The surface at stake is a bent strip on a small, mostly helical protein: two helical stretches and the loop between them, where aromatic and greasy side chains sit among charged ones. The protein is a DUF2508 family member from Bacillota bacterium, and the binder is an 89-residue minibinder. No binding measurement informs these notes; poses, contacts and effects are all computed.

Target sequence: MKEFSFRKRSKQAPEETTLEDEVRAACREWQLAEQIFREVQPEFIDSAILHWKSMEERYRVLLRRILSERTANEV
Starting binder sequence: MDDFEEDVIELFVEALGLSDEEAREVRERMRGPFEPLAEDPTPASFIYAAYRVARLFSDDPSAIKELLDRILDAALAFVAALEARRRRQ

Computed backbone of the complex, before any changes:
Amino acid sequence: MKEFSFRKRSKQAPEETTLEDEVRAACREWQLAEQIFREVQPEFIDSAILHWKSMEERYRVLLRRILSERTANEV
Amino acid sequence: MDDFEEDVIELFVEALGLSDEEAREVRERMRGPFEPLAEDPTPASFIYAAYRVARLFSDDPSAIKELLDRILDAALAFVAALEARRRRQ
């Protein structure tokens, strides 16, 4: 029972969130928001669309930032 | 950008079953809804524009959702086709 919390393993270190991690998370949230819209009851159409647009805008901002970083690193 | 607006209007006309007169009204009144879509054509922007068009002709939420559900797959395909064309130059 000693838990050696152990596994000091390998370095699968749980890093703090990177920009790539944020982009992937935003992409997932955007996809989830689409599914929420597909399942929304008619009275909540506005809310679901606005939520979907919000997740989409966040994803696009993060995507522009990561592309900008990649371009700056190349030139 | 004429081609883009025309493609979008044709999609809405077909999905909503609009007459020629209704299609002209949509073209005239859709400067606001089409403006964000033309700058940044994304699935959610497309559905928002479609929602604004549907509200011009209906106030019934169930009828509107049914229409948006019919357009959704076409909107996703339209956006994917735009992305493919941009990659080809």
């Amino acid at each position: 029972m000693k838990e050696f919390s152990f596994r000091k393993r390998s370095k699968q270190a749980p890093e703090e969130t990177t920009l790539e991690d944020e982009v992937r998370a935003a992409c997932r949230e955007w996809q989830l928001a689409e599914q929420i819209f597909r399942e929304v009851q008619p009275e909540f159409i506005d809310s679901a669309i606005l939520h979907w647009k919000s997740m989409e805008e966040r994803y696009r901002v993060l995507l522009r930032r990561i592309l900008s970083e990649r371009t700056a690193n190349e030139v | 950008m004429d081609d883009f607006e025309e493609d979008v209007i044709e999609l809405f006309v077909e999905a909503l079953g609009l007459s020629d007169e209704e299609a002209r009204e949509v073209r005239e009144r859709m400067r606001g809804p089409f403006e964000p879509l033309a700058e940044d054509p994304t699935p959610a922007s497309f559905i928002y524009a479609a929602y604004r068009v549907a509200r011009l002709f209906s106030d019934d939420p169930s009828a509107i959702k049914e229409l948006l559900d019919r357009i959704l797959d076409a909107a996703l395909a339209f956006v994917a086709a735009l992305e493919a064309r941009r990659r080809r130059q």

On the target, Trp30, Glu34, Phe37 and Arg38 lie on the first helical stretch, Val40 and Pro42 in the loop, and Ile45, Asp46, Ile49, Trp52, Lys53, Glu56 and Arg60 on the second. The binder meets them with helices 3 and 4 and the loop before helix 3. In the starting model, binder Ile47 and Leu72 pack against target Phe37 and Trp52, while binder Asp40 and Asp73 form salt bridges with target Arg60 and Arg38. The best design so far is called the incumbent; every trial edits it and is compared with it. The starting design is the first incumbent.

Trial 1 makes two edits, A44N on helix 3 and L68W on helix 4. The pair is predicted to bind much worse, and the incumbent stays. Binder Ala44 packs against target Trp52 and Lys53, and its backbone hydrogen-bonds to target Glu56; binder Leu68 packs on target Phe37. The model gives no reliable placement for either new side chain. Both are larger than what they replace, so crowding is a possible reason, but the trial cannot say which edit does the harm.

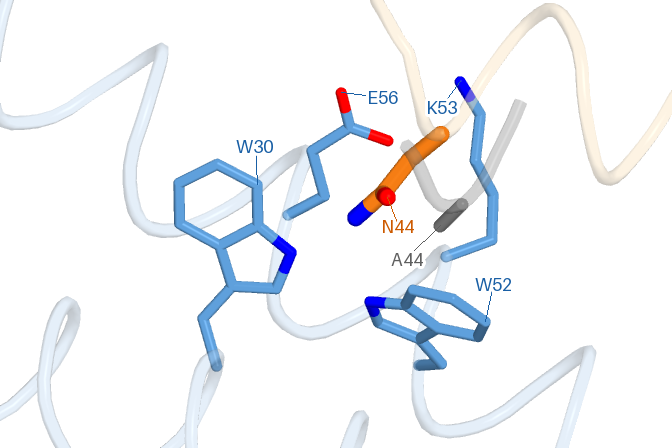
Close-up of A44N, with the old side chain in gray, the new one in orange and target residues Trp30, Trp52, Lys53 and Glu56 in blue. Only one of the repeated predictions is pictured each time, with dashes for its possible hydrogen bonds; only those that persist from model to model count as bonds in the text.

Trial 2 is K65E, on helix 4. The predicted effect is strongly negative, so the incumbent is unchanged. The side chain of binder Lys65 hydrogen-bonds to the target backbone at Phe37 and Arg38, and it also lies against target Phe37, Val40, Pro42 and Ile45. Glutamate reverses the charge and is shorter. It probably cannot replace what lysine does here, though its own contacts are not resolved with any confidence.

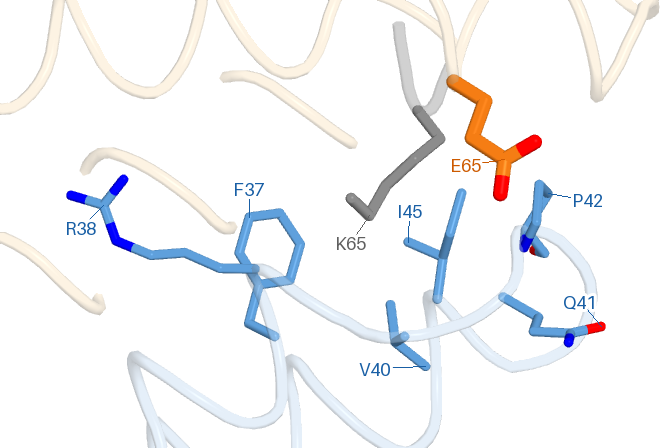
K65E laid onto the earlier design's pose, beside target residues Phe37, Arg38, Val40, Gln41, Pro42 and Ile45.

Trial 3 combines A44R on helix 3 with L72M on helix 4. The modelled interface deteriorates badly, and the incumbent holds. Binder Ala44 again starts from its close fit by target Trp52, Lys53 and Glu56, while binder Leu72 packs on target Phe37, Arg38 and Trp52. Neither replacement has a dependable position in the model. Arginine is far bulkier than alanine and would bring positive charge near target Lys53, a plausible problem; the share due to methionine remains unknown.

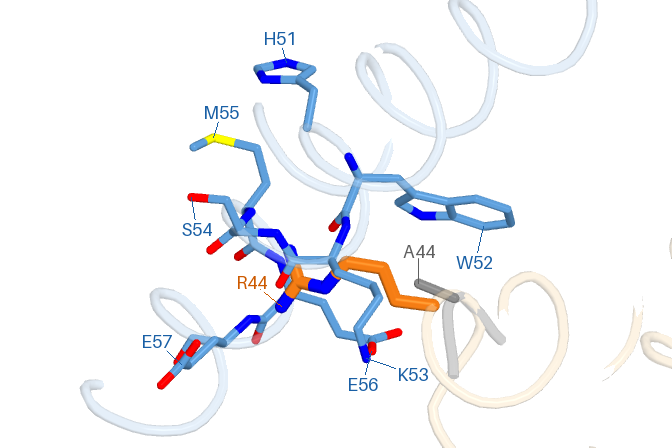
A44R laid onto the earlier design's pose, with target residues His51 to Glu57 drawn.

Trial 4 tests L72E alone. It is predicted to bind worse, and the incumbent remains. Binder Leu72 is a greasy contact for target Phe37, Arg38 and Trp52. Target Arg38 might seem to invite a negative charge, but binder Asp73 already pairs with it. The likely cost is a charged group set against two aromatic rings, although the glutamate's actual contacts cannot be read from the model.

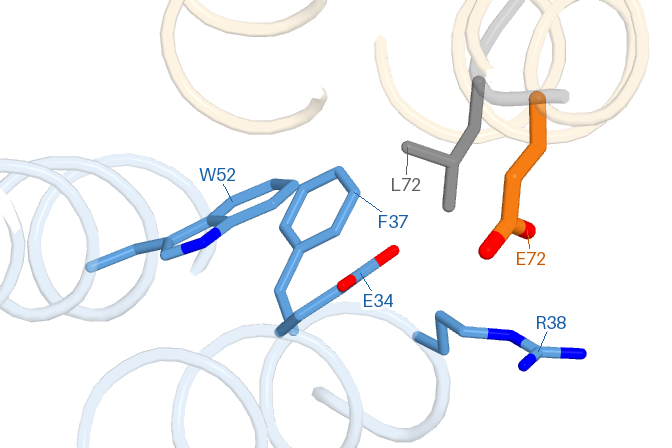
Close-up of L72E, with target residues Glu34, Phe37, Arg38 and Trp52.

Trial 5 is A44E, this time with no companion edit. The modelled interaction gets much weaker, and the incumbent stays in place. The small methyl group of binder Ala44 touches target Trp52 and Lys53 beside the backbone hydrogen bond to target Glu56. Glutamate is larger and brings a negative charge close to that same Glu56, which probably outweighs any attraction to Lys53. No trustworthy new contacts emerge to test this.

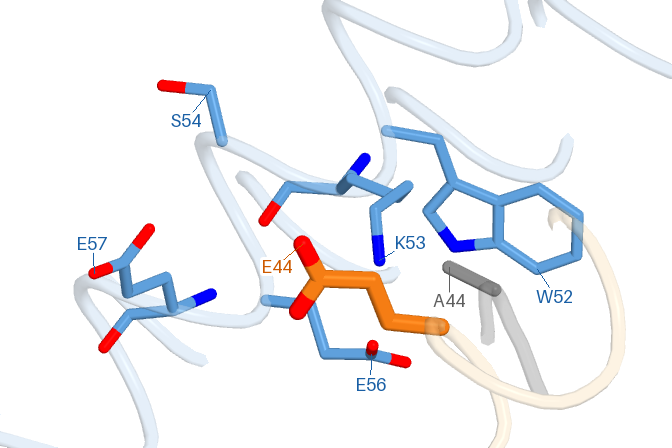
A44E laid onto the earlier design's pose, near target residues Trp52, Lys53, Ser54, Glu56 and Glu57.

Trial 6 is P43K, at the start of helix 3. The predicted effect is close to neutral, and the incumbent is kept. Binder Pro43 packs against target Trp30 and Trp52. In the variant, binder Lys43 keeps Trp52, gives up Trp30, and gains a salt bridge with target Glu34. One reading is an even trade, with a new charge pair paying for the lost aromatic contact.

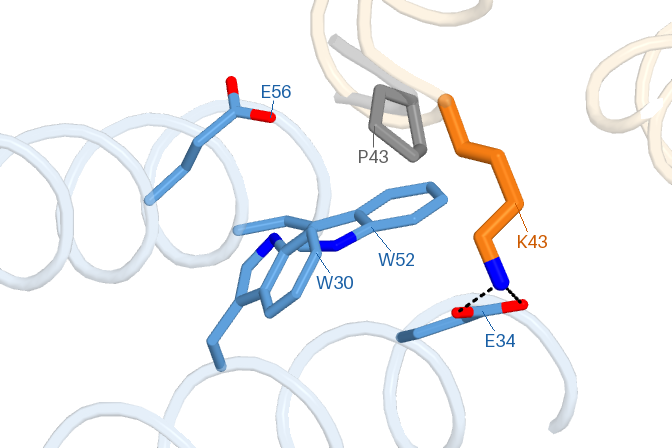
Close-up of P43K, with target residues Trp30, Glu34, Trp52 and Glu56.

Trial 7 is I47H, in the middle of helix 3. It is predicted to bind much worse, so the incumbent does not change. Binder Ile47 packs on target Phe37, Ile49 and Trp52, a thoroughly greasy setting. Histidine is more polar and probably pays a price for being buried there. Its placement in the model is too uncertain to show which contacts survive.

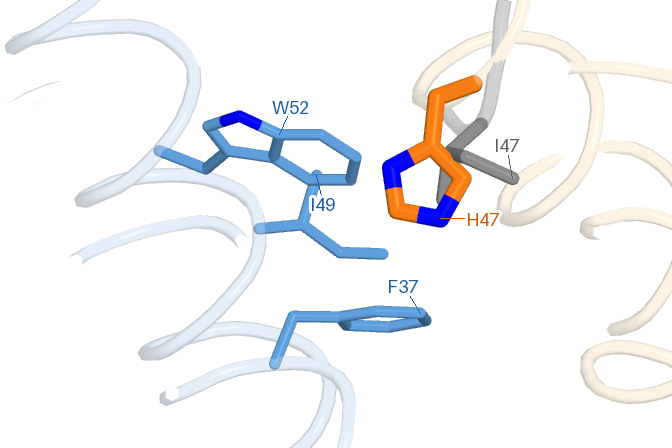
I47H laid onto the earlier design's pose, with target residues Phe37, Ile49 and Trp52.

Trial 8 is Y51F, which removes a single hydroxyl group from helix 3. The modelled interface deteriorates sharply, and the incumbent stands. Binder Tyr51 packs on target Ile45, Asp46 and Ile49 and hydrogen-bonds to Asp46. Phenylalanine keeps the ring but cannot make that bond, so the hydroxyl appears to matter a great deal. The variant has no well-defined pose, which leaves the fate of the ring contacts open.

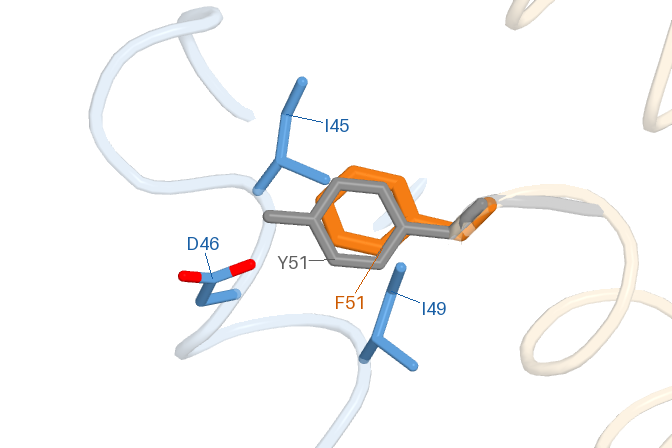
Y51F laid onto the earlier design's pose, with target residues Ile45, Asp46 and Ile49.

Trial 9 pairs A44R with Y51W, both on helix 3. The predicted effect is negative, and the incumbent survives. The edits replace the small residue beside target Trp52 and Lys53 and the tyrosine bonded to target Asp46. Arginine is much bulkier than alanine, and tryptophan lacks tyrosine's hydroxyl; either change could be costly. Neither new side chain is placed with confidence, and the result cannot be divided between them.

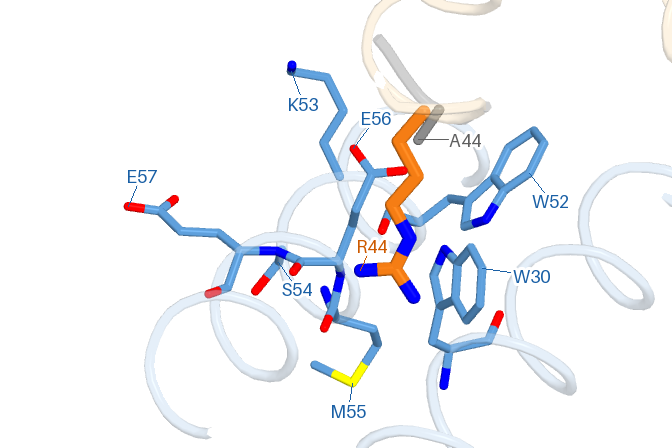
A44R laid onto the earlier design's pose, with target residues Trp30, Trp52, Lys53, Ser54, Met55, Glu56 and Glu57.

Trial 10 joins D40Y, in the loop before helix 3, to K65L on helix 4. The modelled interaction gets weaker, and the incumbent is retained. Binder Asp40 begins in a salt bridge with target Arg60, and binder Lys65 in side-chain hydrogen bonds to the target backbone at Phe37 and Arg38. Neither tyrosine nor leucine carries the charge it replaces, a likely source of the loss. The contacts of both are unclear, and the blame stays shared.

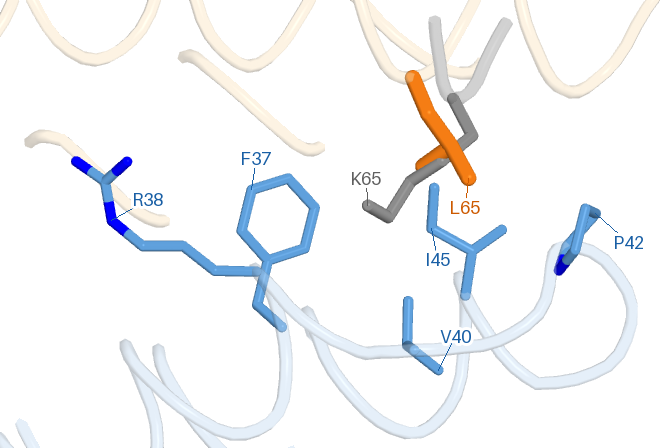
Close-up of K65L, with target residues Phe37, Arg38, Val40, Pro42 and Ile45.

Trial 11 is I47F. It is predicted to bind worse, and the incumbent goes on. The greasy character that binder Ile47 offers to target Phe37, Ile49 and Trp52 is preserved, so polarity is not the issue here. Phenylalanine is larger, and the space may be too tight for it. The model does not fix its position well enough to confirm that.

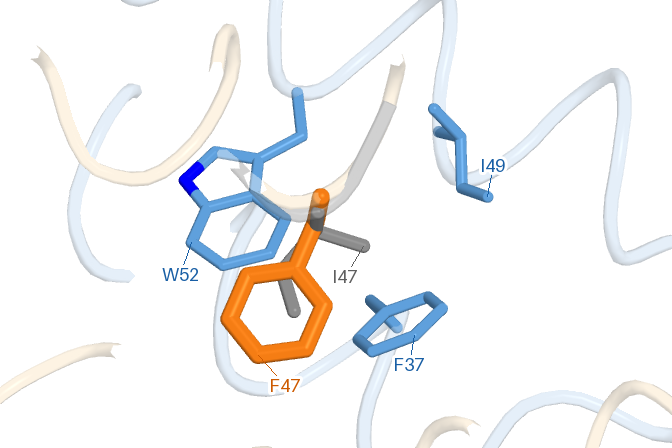
Close-up of I47F, with target residues Phe37, Ile49 and Trp52.

Trial 12 is Y48P, also on helix 3. The modelled interface gets worse, and the incumbent is not replaced. Binder Tyr48 packs on target Ile49. Proline offers a much smaller surface and tends to disturb a helix when placed inside one, so the damage may reach beyond this one contact. No secure pose is available to show how far.

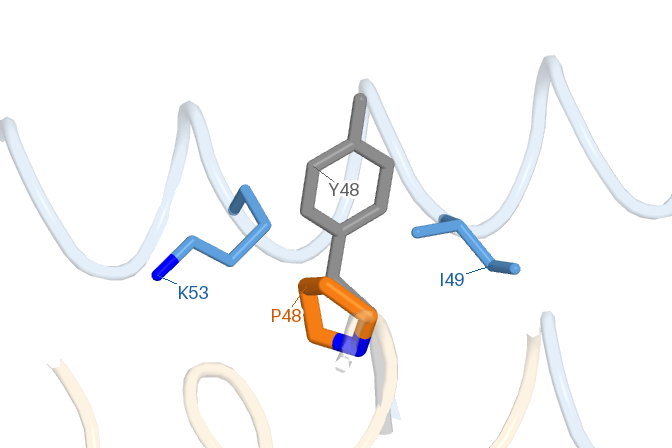
Close-up of Y48P, with target residues Ile49 and Lys53.

Trial 13 makes two edits, D3E on helix 1 and S45E on helix 3. The pair is predicted to bind better and becomes the new incumbent. Binder residue 3 has no lasting contact with the target before or after. Binder Ser45 only grazes target Lys53 and Glu56, whereas Glu45 forms a salt bridge with target Arg60, despite sitting near the like-charged Glu56. Binder Asp40 loses its own bridge to Arg60. The new charge pair may help, but the edits are not tested separately.

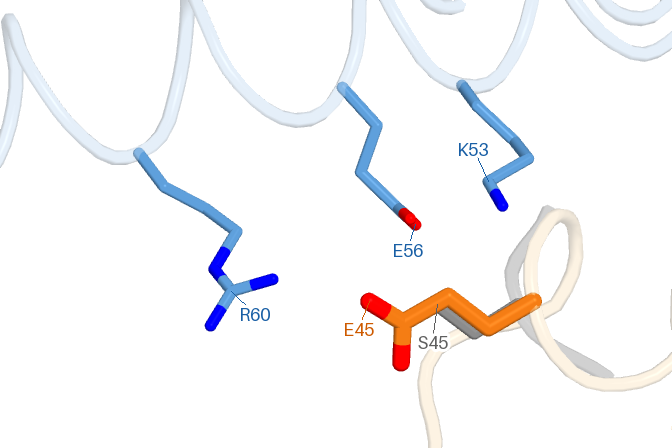
Close-up of S45E, with target residues Lys53, Glu56 and Arg60.

Trial 14 applies E45V and I47V to this new incumbent. The predicted effect is negative, and both edits are dropped. Binder Val45 has only slight contact with target Lys53 and Glu56 and loses the bridge to target Arg60, which binder Asp40 takes up again. Binder Val47 still packs on target Phe37, Ile49 and Trp52, though with a smaller side chain. Lost charge at 45 and lost bulk at 47 are both possible causes.

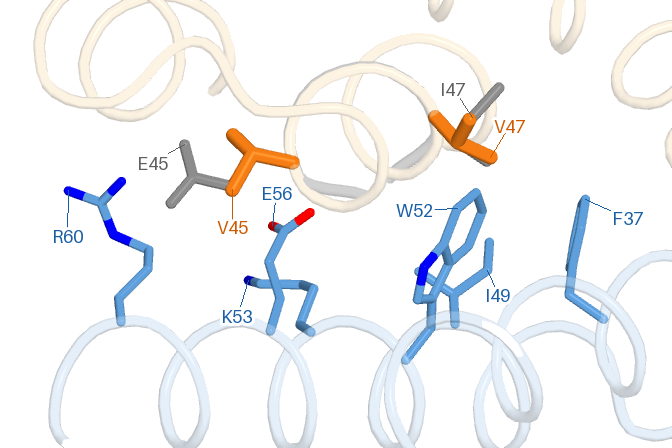
Close-up of I47V and E45V, with target residues Phe37, Ile49, Trp52, Lys53, Glu56 and Arg60.

Trial 15 is D69V, on helix 4. The modelled interaction gets much stronger, and the variant takes over as incumbent. Binder Asp69 makes only marginal contact with target Phe37 and Arg38; Val69 packs on Phe37. A greasy side chain probably suits that ring better than a charged one. Elsewhere, binder Asp40 regains its salt bridge with target Arg60 and binder Ala44 its backbone hydrogen bond to target Glu56, while binder Pro43 loses Trp52.

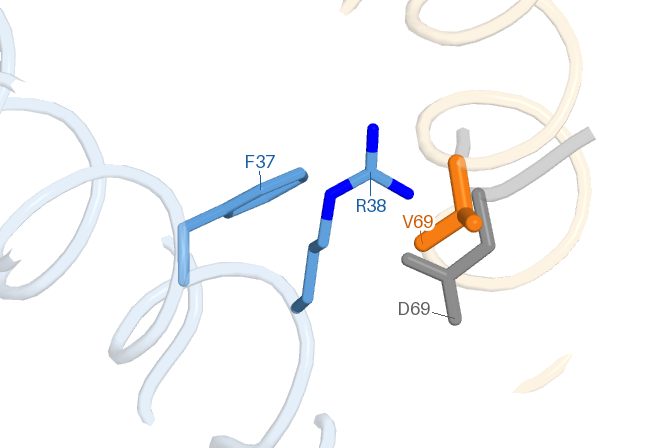
Close-up of D69V, with target residues Phe37 and Arg38.

Trial 16 is T42R, in the loop before helix 3. The predicted change is negligible, and the incumbent keeps its place. Binder Thr42 packs on target Glu56 and Arg60. Binder Arg42 forms a salt bridge with target Glu57 but sits close to the like-charged Arg60, and binder Lys65 loses its packing on target Val40. Attraction and repulsion may roughly cancel.

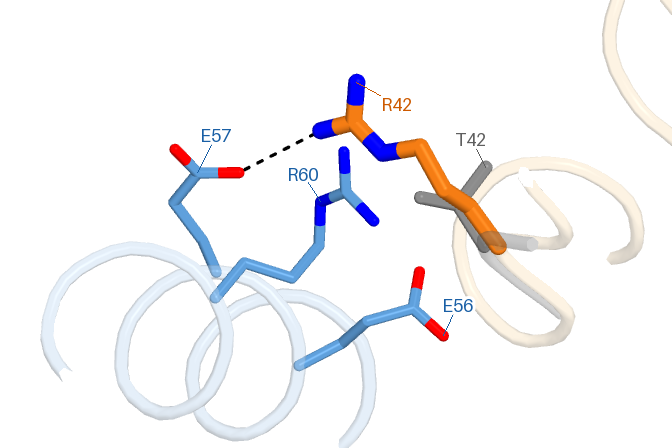
Close-up of T42R, with target residues Glu56, Glu57 and Arg60.

The overall best is therefore the design from trial 15, which carries D3E, S45E and D69V and is predicted to bind much better than the starting design. In its final model, binder Glu45 bridges to target Lys53, leaving Arg60 to binder Asp40.

Final binder sequence: MDEFEEDVIELFVEALGLSDEEAREVRERMRGPFEPLAEDPTPAEFIYAAYRVARLFSDDPSAIKELLVRILDAALAFVAALEARRRRQ

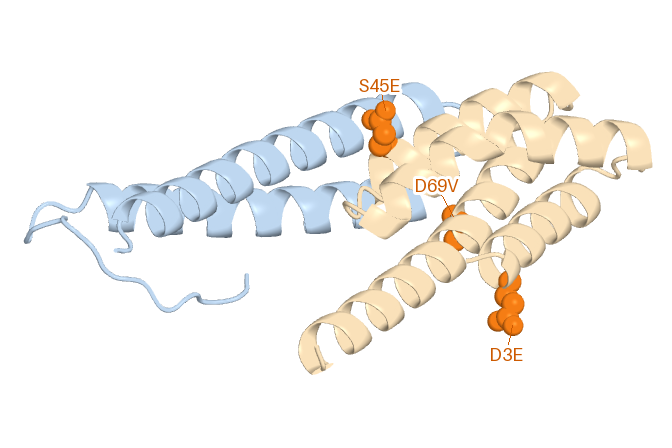
The whole final complex, with the target in pale blue, the binder in pale orange, and the side chains that differ from the start as orange spheres.

For this target, the predictions favor a greasy centre with charges placed around it. Binder position 47 favors isoleucine: histidine and phenylalanine each do worse alone, and valine does worse alongside E45V. Position 72 favors leucine over glutamate, and position 69 favors valine over aspartate, both beside target Phe37. Position 44 favors alanine next to target Trp52 and Lys53; glutamate fails there alone, and asparagine and arginine fail only in company.

The polar contacts look just as specific. Position 51 favors tyrosine, whose hydroxyl reaches target Asp46, and position 65 favors lysine, which holds the target backbone around the loop. Glutamate at 45 looks useful near target Lys53 and Arg60, though it is never tested by itself, and neither is the loss of Asp40. Positions 42 and 43 seem tolerant of the one change tried at each. What the predictions advise against is charge facing target Phe37 and Trp52, bulk at position 44, and proline at position 48.